# Side-chain swaps in a minibinder against an HTH hxlR-type domain-containing protein

The target is an HTH hxlR-type domain-containing protein with the sequence: MAKARHSSFDCSPGCSVEAAISLIDGKWKCVILWHLLNEGTLRFNEIRKRIPSITQRMLTNQLRELEQDGIIHREVYPQVPPKVEYCLTDFGHSLEHILLALKSWGDAHIDQFGKITSVE

The starting minibinder has the sequence: GPEEERELQAEDHVLAATDAVYDEVEERGLTLTFEEVRQAYRRYFRRNGMGLGLDFAEAFLDEMERRARAQ

A model of the two together, with the target as the first chain:
């Protein structure tokens, strides 16, 4: 039997926020989901090319967690050669407004972090 | 534990090989048999020093061949 991916949550005010964050926390999950939202379906290397600083191991781990949480679907095509693709599930699509809000907030404030985080 | 970590690393290698082989076939316009695909996976693993996961890659390709024949 597979281990539960998530521990119990604190039931104080904000518990549902804690639960929501647990599904999308981590360095790259929201960025991965953003690209899947905009592109629909992508292969592993297509995602990796869109996130140049992510390592192969990190991307694999993030995708595995998102799949385990029911946010993305991994489709395997039994063809020659085999093809593996990723897309959002219906549950994953329910995060659209959150992802758009993050994008909008980021756009509005990029000047504050752009000078600190820009890579030249 | 160590067995779970080994299996996760093997899965990472198989997924990387799958996408790399797919890209090569598409870029070069190749038509391969499943045996030629197996050889491509073995070359990828060898070239990248990926000792772990070759057995998983063989099992993955066995399953893909089985499913492809059932279509």
């Amino acid at each position: 039997m597979a281990k539960a991916r998530h521990s119990s949550f604190d039931c104080s005010p904000g518990c549902s926020v804690e639960a929501a964050i647990s599904l999308i926390d981590g360095k790259w999950k929201c960025v991965i989901l953003w690209h899947l939202l905009n592109e629909g379906t992508l292969r592993f290397n297509e995602i990796r090319k869109r996130i140049p600083s992510i390592t192969q191991r990190m991307l694999t781990n993030q995708l595995r967690e998102l799949e385990q949480d029911g946010i993305i679907h991994r489709e395997v095509y039994p063809q020659v050669p085999p093809k593996v693709e990723y897309c959002l599930t219906d549950f994953g699509h329910s995060l659209e407004h959150i992802l758009l809000a993050l994008k909008s907030w980021g756009d509005a404030h990029i000047d504050q972090f752009g000078k600190i985080t820009s890579v030249e | 534990g160590p067995e779970e970590e080994r299996e996760l690393q093997a899965e990472d290698h198989v997924l990387a090989a799958t996408d790399a082989v797919y890209d090569e076939v598409e870029e070069r316009g190749l038509t391969l048999t499943f045996e030629e695909v197996r050889q491509a996976y073995r070359r990828y693993f060898r070239r990248n020093g990926m000792g772990l996961g070759l057995d998983f890659a063989e099992a993955f390709l066995d399953e893909m061949e089985r499913r492809a024949r059932a279509q």

Every structure and every judgment about binding here comes from computation, not from experiment.

## L61G

With L61G in its third helix, the binder is predicted to bind far more weakly than the starting design. Its L61 rests against target P82, whereas the glycine design cannot be placed on the target with confidence. Glycine removes the nonpolar side chain and also favors helices poorly, so both the contact and the helix may suffer. The starting design remains the current lead.

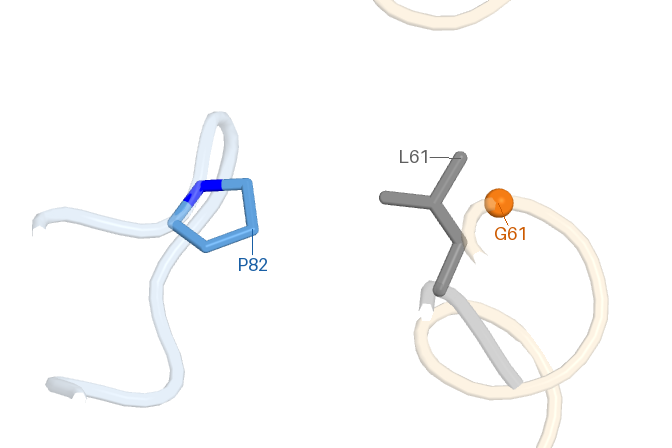
The binder's L61G swap beside target P82, with the old side chain in gray, the new in orange and the target in blue. In every panel, a dashed line is a polar contact in that particular model; the text follows the consensus of the predictions, so the two can differ.

## V25K, F34K and Y41K

Swapping V25K, F34K and Y41K together is expected to hurt greatly. In the current lead, binder V25 meets target P81, F34 lies against target V80, and Y41 grazes target P82. With three lysines, the model finds no reliable arrangement of the complex. Charged side chains probably suit this nonpolar target loop poorly, although no single swap can be blamed.

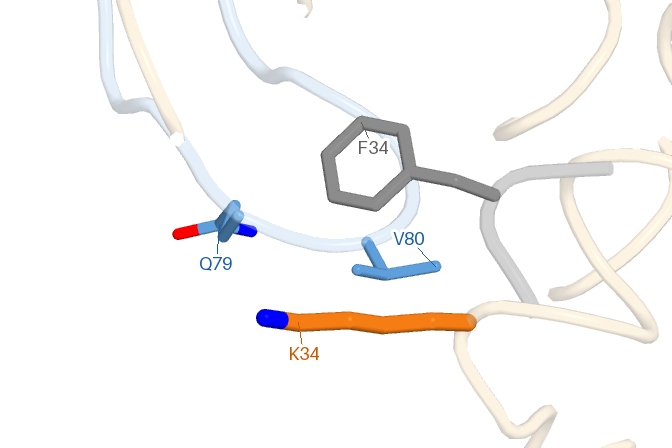
F34K near target Q79 and V80, with the variant superimposed on the earlier design's pose.

## M64F

The M64F design is far inferior to the current lead by the score. Binder M64, in the third helix, fits against target V76, P78 and P82. Phenylalanine keeps V76 and P82 but loses P78, and binder L61 also parts from target P82. A rigid ring may be unable to follow a surface that flexible methionine accommodates.

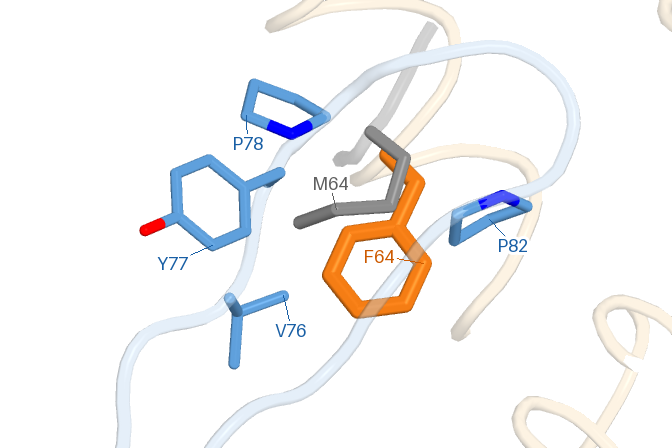
M64F among target V76, Y77, P78 and P82.

## Y22W

When Y22W is made in the binder's first helix, predicted affinity decreases. The tyrosine lies along target R43 and K83, and tryptophan retains both while also reaching target P81. The contacts therefore do not explain the decline, and they show that touching more of the target need not improve a design.

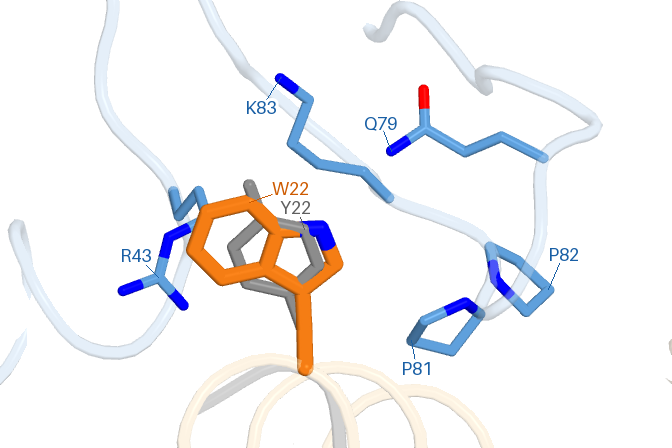
Y22W with target R43, P81 and K83 among its neighbors.

## F56E

F56E, in the third helix, is expected to help, and this design becomes the current lead. Neither side chain holds a steady contact with the target, so the effect is presumably indirect. On the first helix, binder E11 gains contact with target T60, while D12 exchanges its salt bridge to target R64 for contact with Q56 and a hydrogen bond to T60. Binder T18 loosens from target P82, and D19 loses a hydrogen bond to target N45. These mixed changes offer no clear cause.

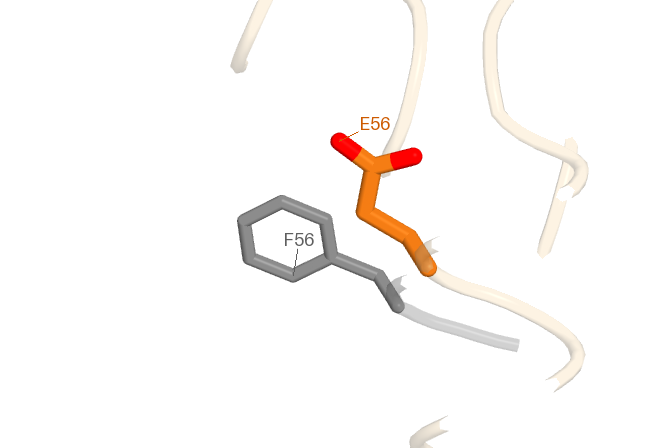
F56E, with no target residue close enough to be drawn.

## D19Q, Y22F and D23P

The design combining D19Q, Y22F and D23P is predicted to bind much more weakly. In the current lead, binder D19 and D23 both form salt bridges with target R43, D19 hydrogen-bonds to the target backbone at F44 and N45, and Y22 leans on target R43 and K83. The variant has no dependable placement. Removing both negative charges beside the arginine while putting proline into a helix is a plausible cause, but the effects cannot be separated.

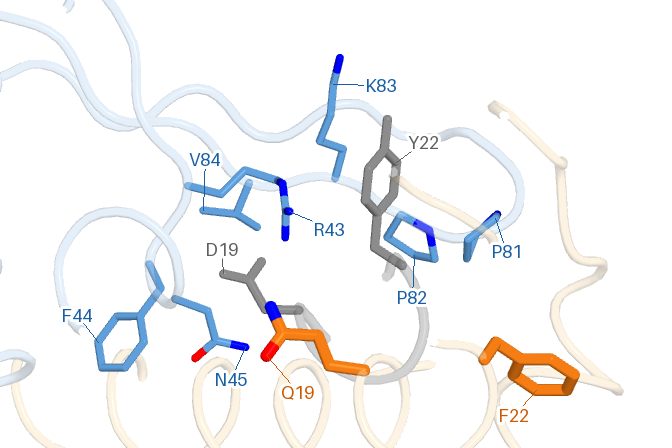
D19Q and Y22F overlaid on the earlier design's pose, near target R43, F44, N45 and K83.

## M64Y

Predicted affinity decreases sharply with M64Y. Tyrosine keeps the methionine's contacts with target V76, P78 and P82, adds Y77 and Q79, and hydrogen-bonds to the V76 backbone. Among other shifts, however, binder R67 loses its own hydrogen bond to that backbone, and binder L15 leaves target F44. Taken with M64F, the result suggests that an aromatic ring at this position is accommodated only at a cost to the surrounding interface.

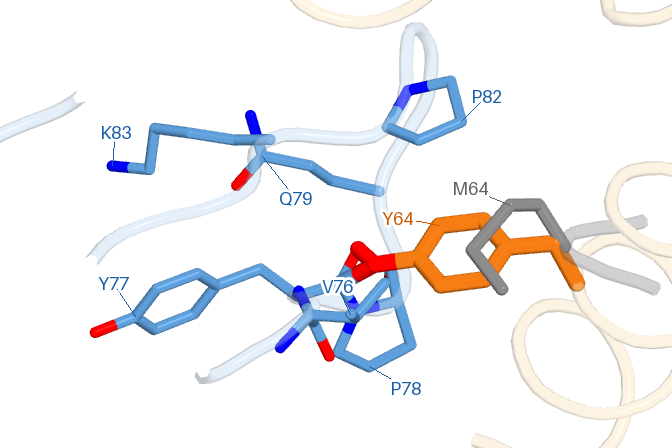
M64Y alongside target V76, Y77, P78, Q79 and P82.

## D12F, A20L and D23P

Together, D12F, A20L and D23P are expected to hurt badly. Binder F12 touches target Q56 and T60 but cannot make the aspartate's hydrogen bond to T60, and position 20 only brushes target N45 before and after. Proline at binder position 23 gives up the salt bridge to target R43 and may distort the first helix. D23P appears in both this design and an earlier poor one, which makes it a suspect without isolating it.

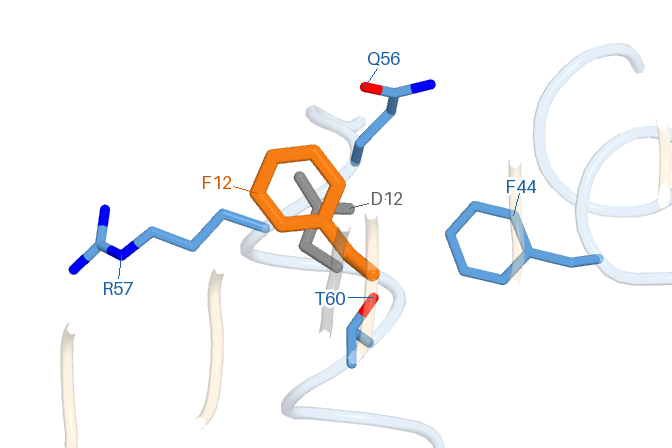
D12F facing target F44, Q56, R57 and T60.

## E11Q, A16S and M64L

A design carrying E11Q, A16S and M64L is inferior by the score. Binder E11 touches target T60 and forms salt bridges with R64 and R74, none of which the neutral glutamine maintains. Binder S16 gains a hydrogen bond to target Q56, while L64 keeps target P78 and P82 but loses V76. The losses apparently outweigh the gains, though their individual shares are unknown.

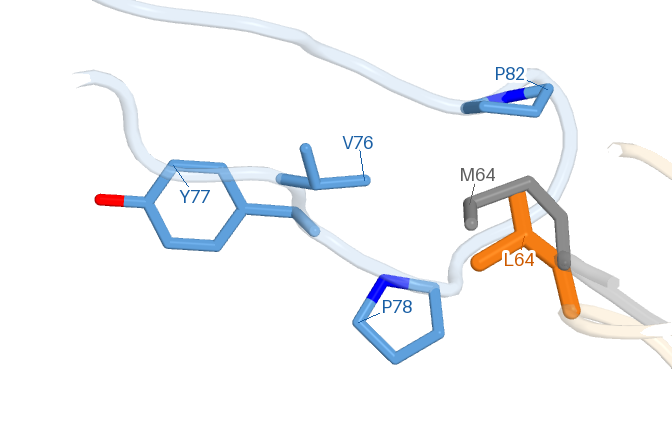
M64L next to target V76, Y77, P78 and P82.

## E5Q, E11W and L61I

The swaps E5Q, E11W and L61I leave predicted affinity about unchanged and are not carried forward. Binder Q5 loses the salt bridge to target R57, and W11 loses those to target R64 and R74, merely skimming the latter. Binder I61 preserves the contact with target P82. New contacts may compensate: binder D12 pairs with target R64, L15 reaches target V84, and T18 settles against target P82.

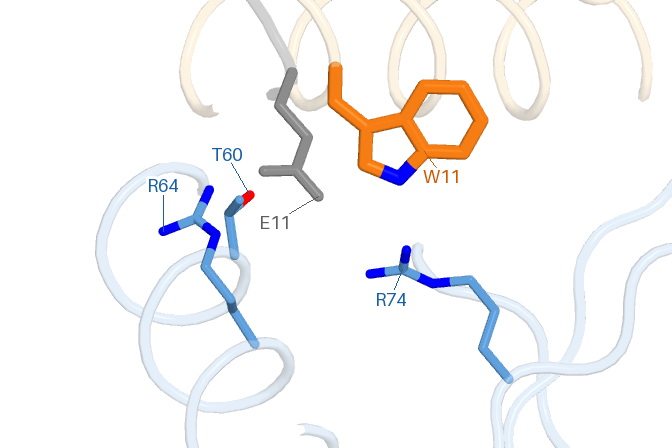
E11W opposite target T60, R64 and R74.

## L8Y

L8Y is about level with the current lead by the score, so the leucine stays. Near the start of the first helix, binder L8 lies against target N61 and R64, of which tyrosine keeps only R64. Elsewhere, binder D23 gains a hydrogen bond to target N45, while D12 and V21 lose their contacts with target Q56 and P81, respectively. The position seems to accept a larger side chain without profiting from it.

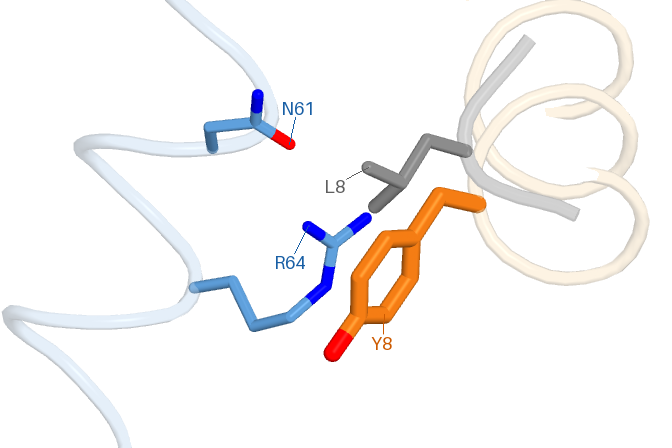
L8Y beside target N61 and R64.

## D12A

With D12A, the binder is predicted to bind more tightly, and the swap joins F56E in the current lead. Alanine keeps the aspartate's contact with target Q56 but surrenders the hydrogen bond to target T60, and binder L8 now reaches target R57. Alanine favors a helix and avoids the cost of stripping water from a carboxylate at an interface. Either advantage could outweigh the lost hydrogen bond.

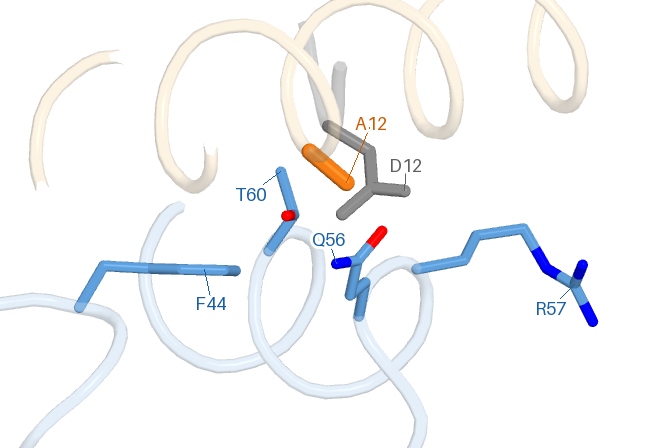
D12A with target F44, Q56, R57 and T60 around it.

## T18E

The T18E swap makes the design far less likely to bind, by the model. Binder T18, in the first helix, only lightly touches target P82, K83 and V84. Glutamate presses against V84 and hydrogen-bonds to its backbone, but neighboring binder D19 loses both its packing against target F44 and its hydrogen bond to that residue's backbone. A longer, charged side chain may crowd this site and disturb a more useful interaction.

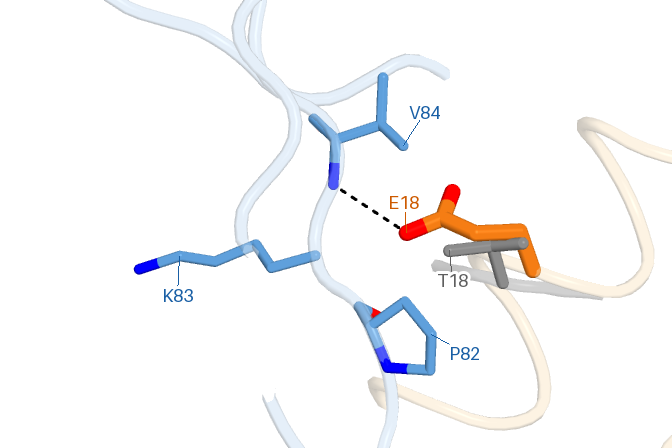
T18E near target P82, K83 and V84.

## F34W

F34W, in the second helix, is expected neither to help nor to hurt appreciably. Binder F34 rests on target V80, and tryptophan extends that contact to target Q79 and P82. The broader footprint brings no evident benefit, perhaps because the smaller ring already covers the useful nonpolar surface. The current lead keeps phenylalanine.

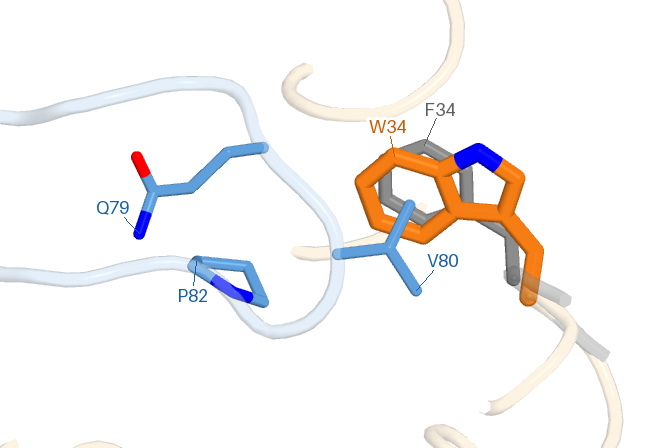
F34W alongside target Q79, V80 and P82.

## A16Q, V25I and T33N

Predicted affinity increases with A16Q, V25I and T33N, and all three enter the current lead. Binder A16 hydrogen-bonds to target N45 through its backbone, whereas glutamine reaches target F44, R48 and Q56 and hydrogen-bonds to the last two. Binder I25 stays on target P81, and N33, in a loop, remains at the fringe of target V80. Among the other changes, binder Q9 gains a hydrogen bond to target Q56, F60 meets target V84, and D19 trades its salt bridge with target R43 for a hydrogen bond from its own backbone. The glutamine's long, polar side chain is an attractive explanation, but it is not tested alone.

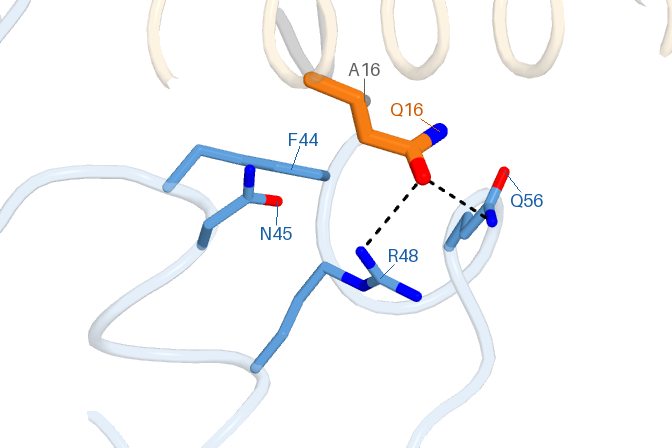
A16Q among target F44, N45, R48 and Q56.

## E7D, I25W and M64I

The design with E7D, I25W and M64I is predicted to bind about as tightly as the current lead, which is retained. Binder D7 makes a salt bridge to target R64, which the glutamate scarcely reaches. Binder W25 remains on target P81, and I64 keeps target P78 and P82 while losing V76. The swaps may each be harmless, or a gain may cancel a loss.

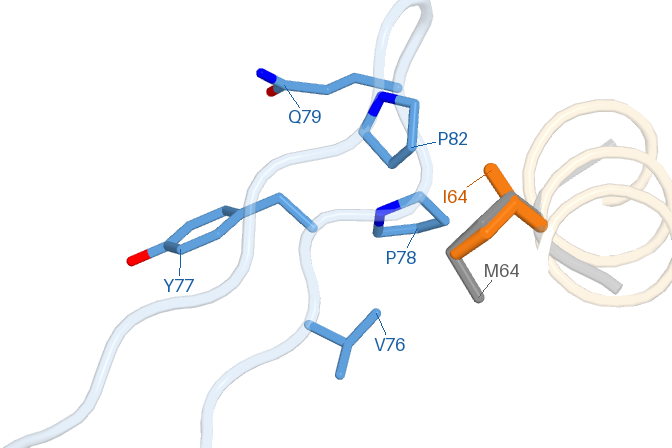
M64I near target V76, P78 and P82.

## L8P, Y22I and D23N

Combining L8P, Y22I and D23N gives a design that is far inferior by the score. In the current lead, binder L8 spans target R57, T60, N61 and R64, Y22 lies against target P81 and K83, and D23 pairs with target R43. The model cannot settle on a position for the variant. Proline may disrupt the first helix, while the other swaps remove an aromatic ring and a complementary charge farther along it.

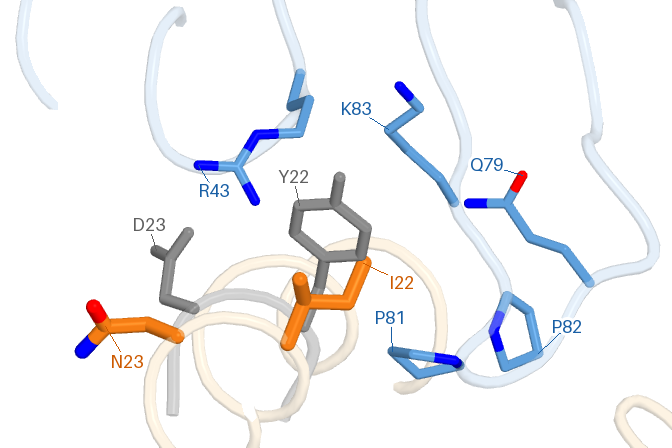
Y22I and D23N near target R43, P81 and K83, with the variant placed on the earlier design's pose.

## V37T

V37T makes essentially no difference to predicted affinity and is not adopted. In the binder's second helix, valine and threonine both sit against target P81. Their similar branched shapes probably preserve the fit, even with a hydroxyl replacing a methyl group.

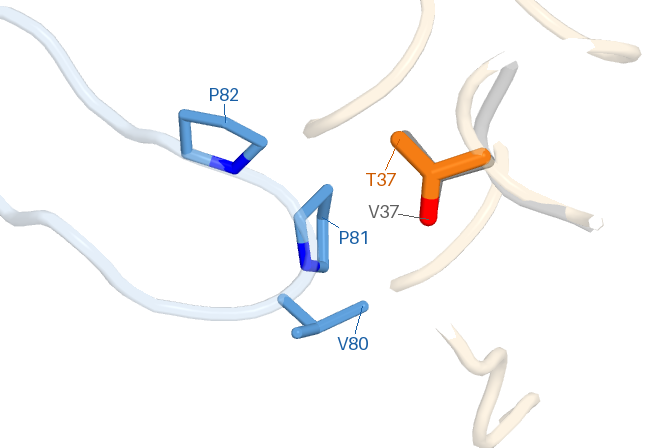
V37T next to target V80, P81 and P82.

## A40L

With A40L, the design is about as likely to bind as the current lead, by the model, and the alanine is kept. Neither residue at this second-helix position makes lasting contact with the target, which may explain the tolerance. The backbone of binder Q16 gains a hydrogen bond to target N45 without evident benefit.

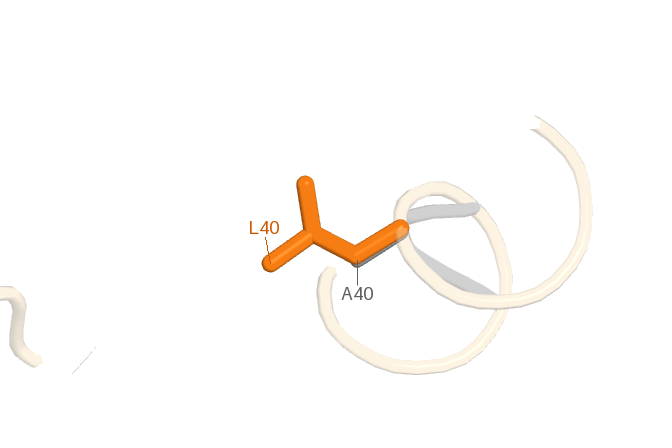
A40L, with no target residue near enough to appear.

## The final design and what the predictions favor

The best design overall carries D12A, A16Q, V25I, T33N and F56E. It is predicted to bind far more tightly than the starting design, and its interface is modelled with confidence.

Its sequence is: GPEEERELQAEAHVLQATDAVYDEIEERGLTLNFEEVRQAYRRYFRRNGMGLGLDEAEAFLDEMERRARAQ

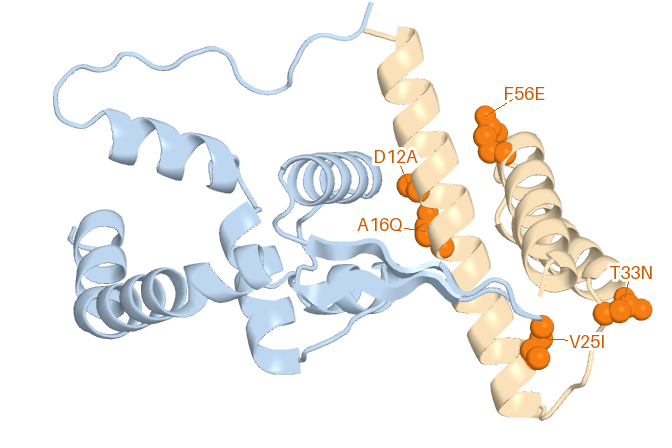
The whole final complex, with the target in pale blue, the binder in pale orange and the side chains that differ from the start as orange spheres.

Along the binder's first helix, the predictions favor a mixture of nonpolar, polar and acidic side chains. Binder L8 lies against the target helix bearing R57 and R64, and L15 covers target F44 and V84. Alanine is preferred to aspartate at position 12, and glutamine at 16, favored as part of a combination, bonds to target R48 and Q56. Binder D19 engages the target backbone at F44 and N45, and D23 pairs with target R43. Binder E11 pairs with target R64 and R74, although one combination replaces it without penalty.

Around the target's proline-rich loop, from P78 to P82, the predictions favor nonpolar packing from binder Y22, I25, F34, V37, F60, L61 and M64. Size matters unevenly: position 34 accepts tryptophan, but tyrosine is preferred to it at 22, and methionine is strongly preferred to phenylalanine or tyrosine at 64. Away from the interface, glutamate is favored over phenylalanine at binder position 56.

The predictions argue against glycine at binder position 61 and glutamate at 18. On the less direct evidence of combined swaps, they also disfavor prolines in the first helix, lysines facing the nonpolar loop, and removal of the acids beside target R43.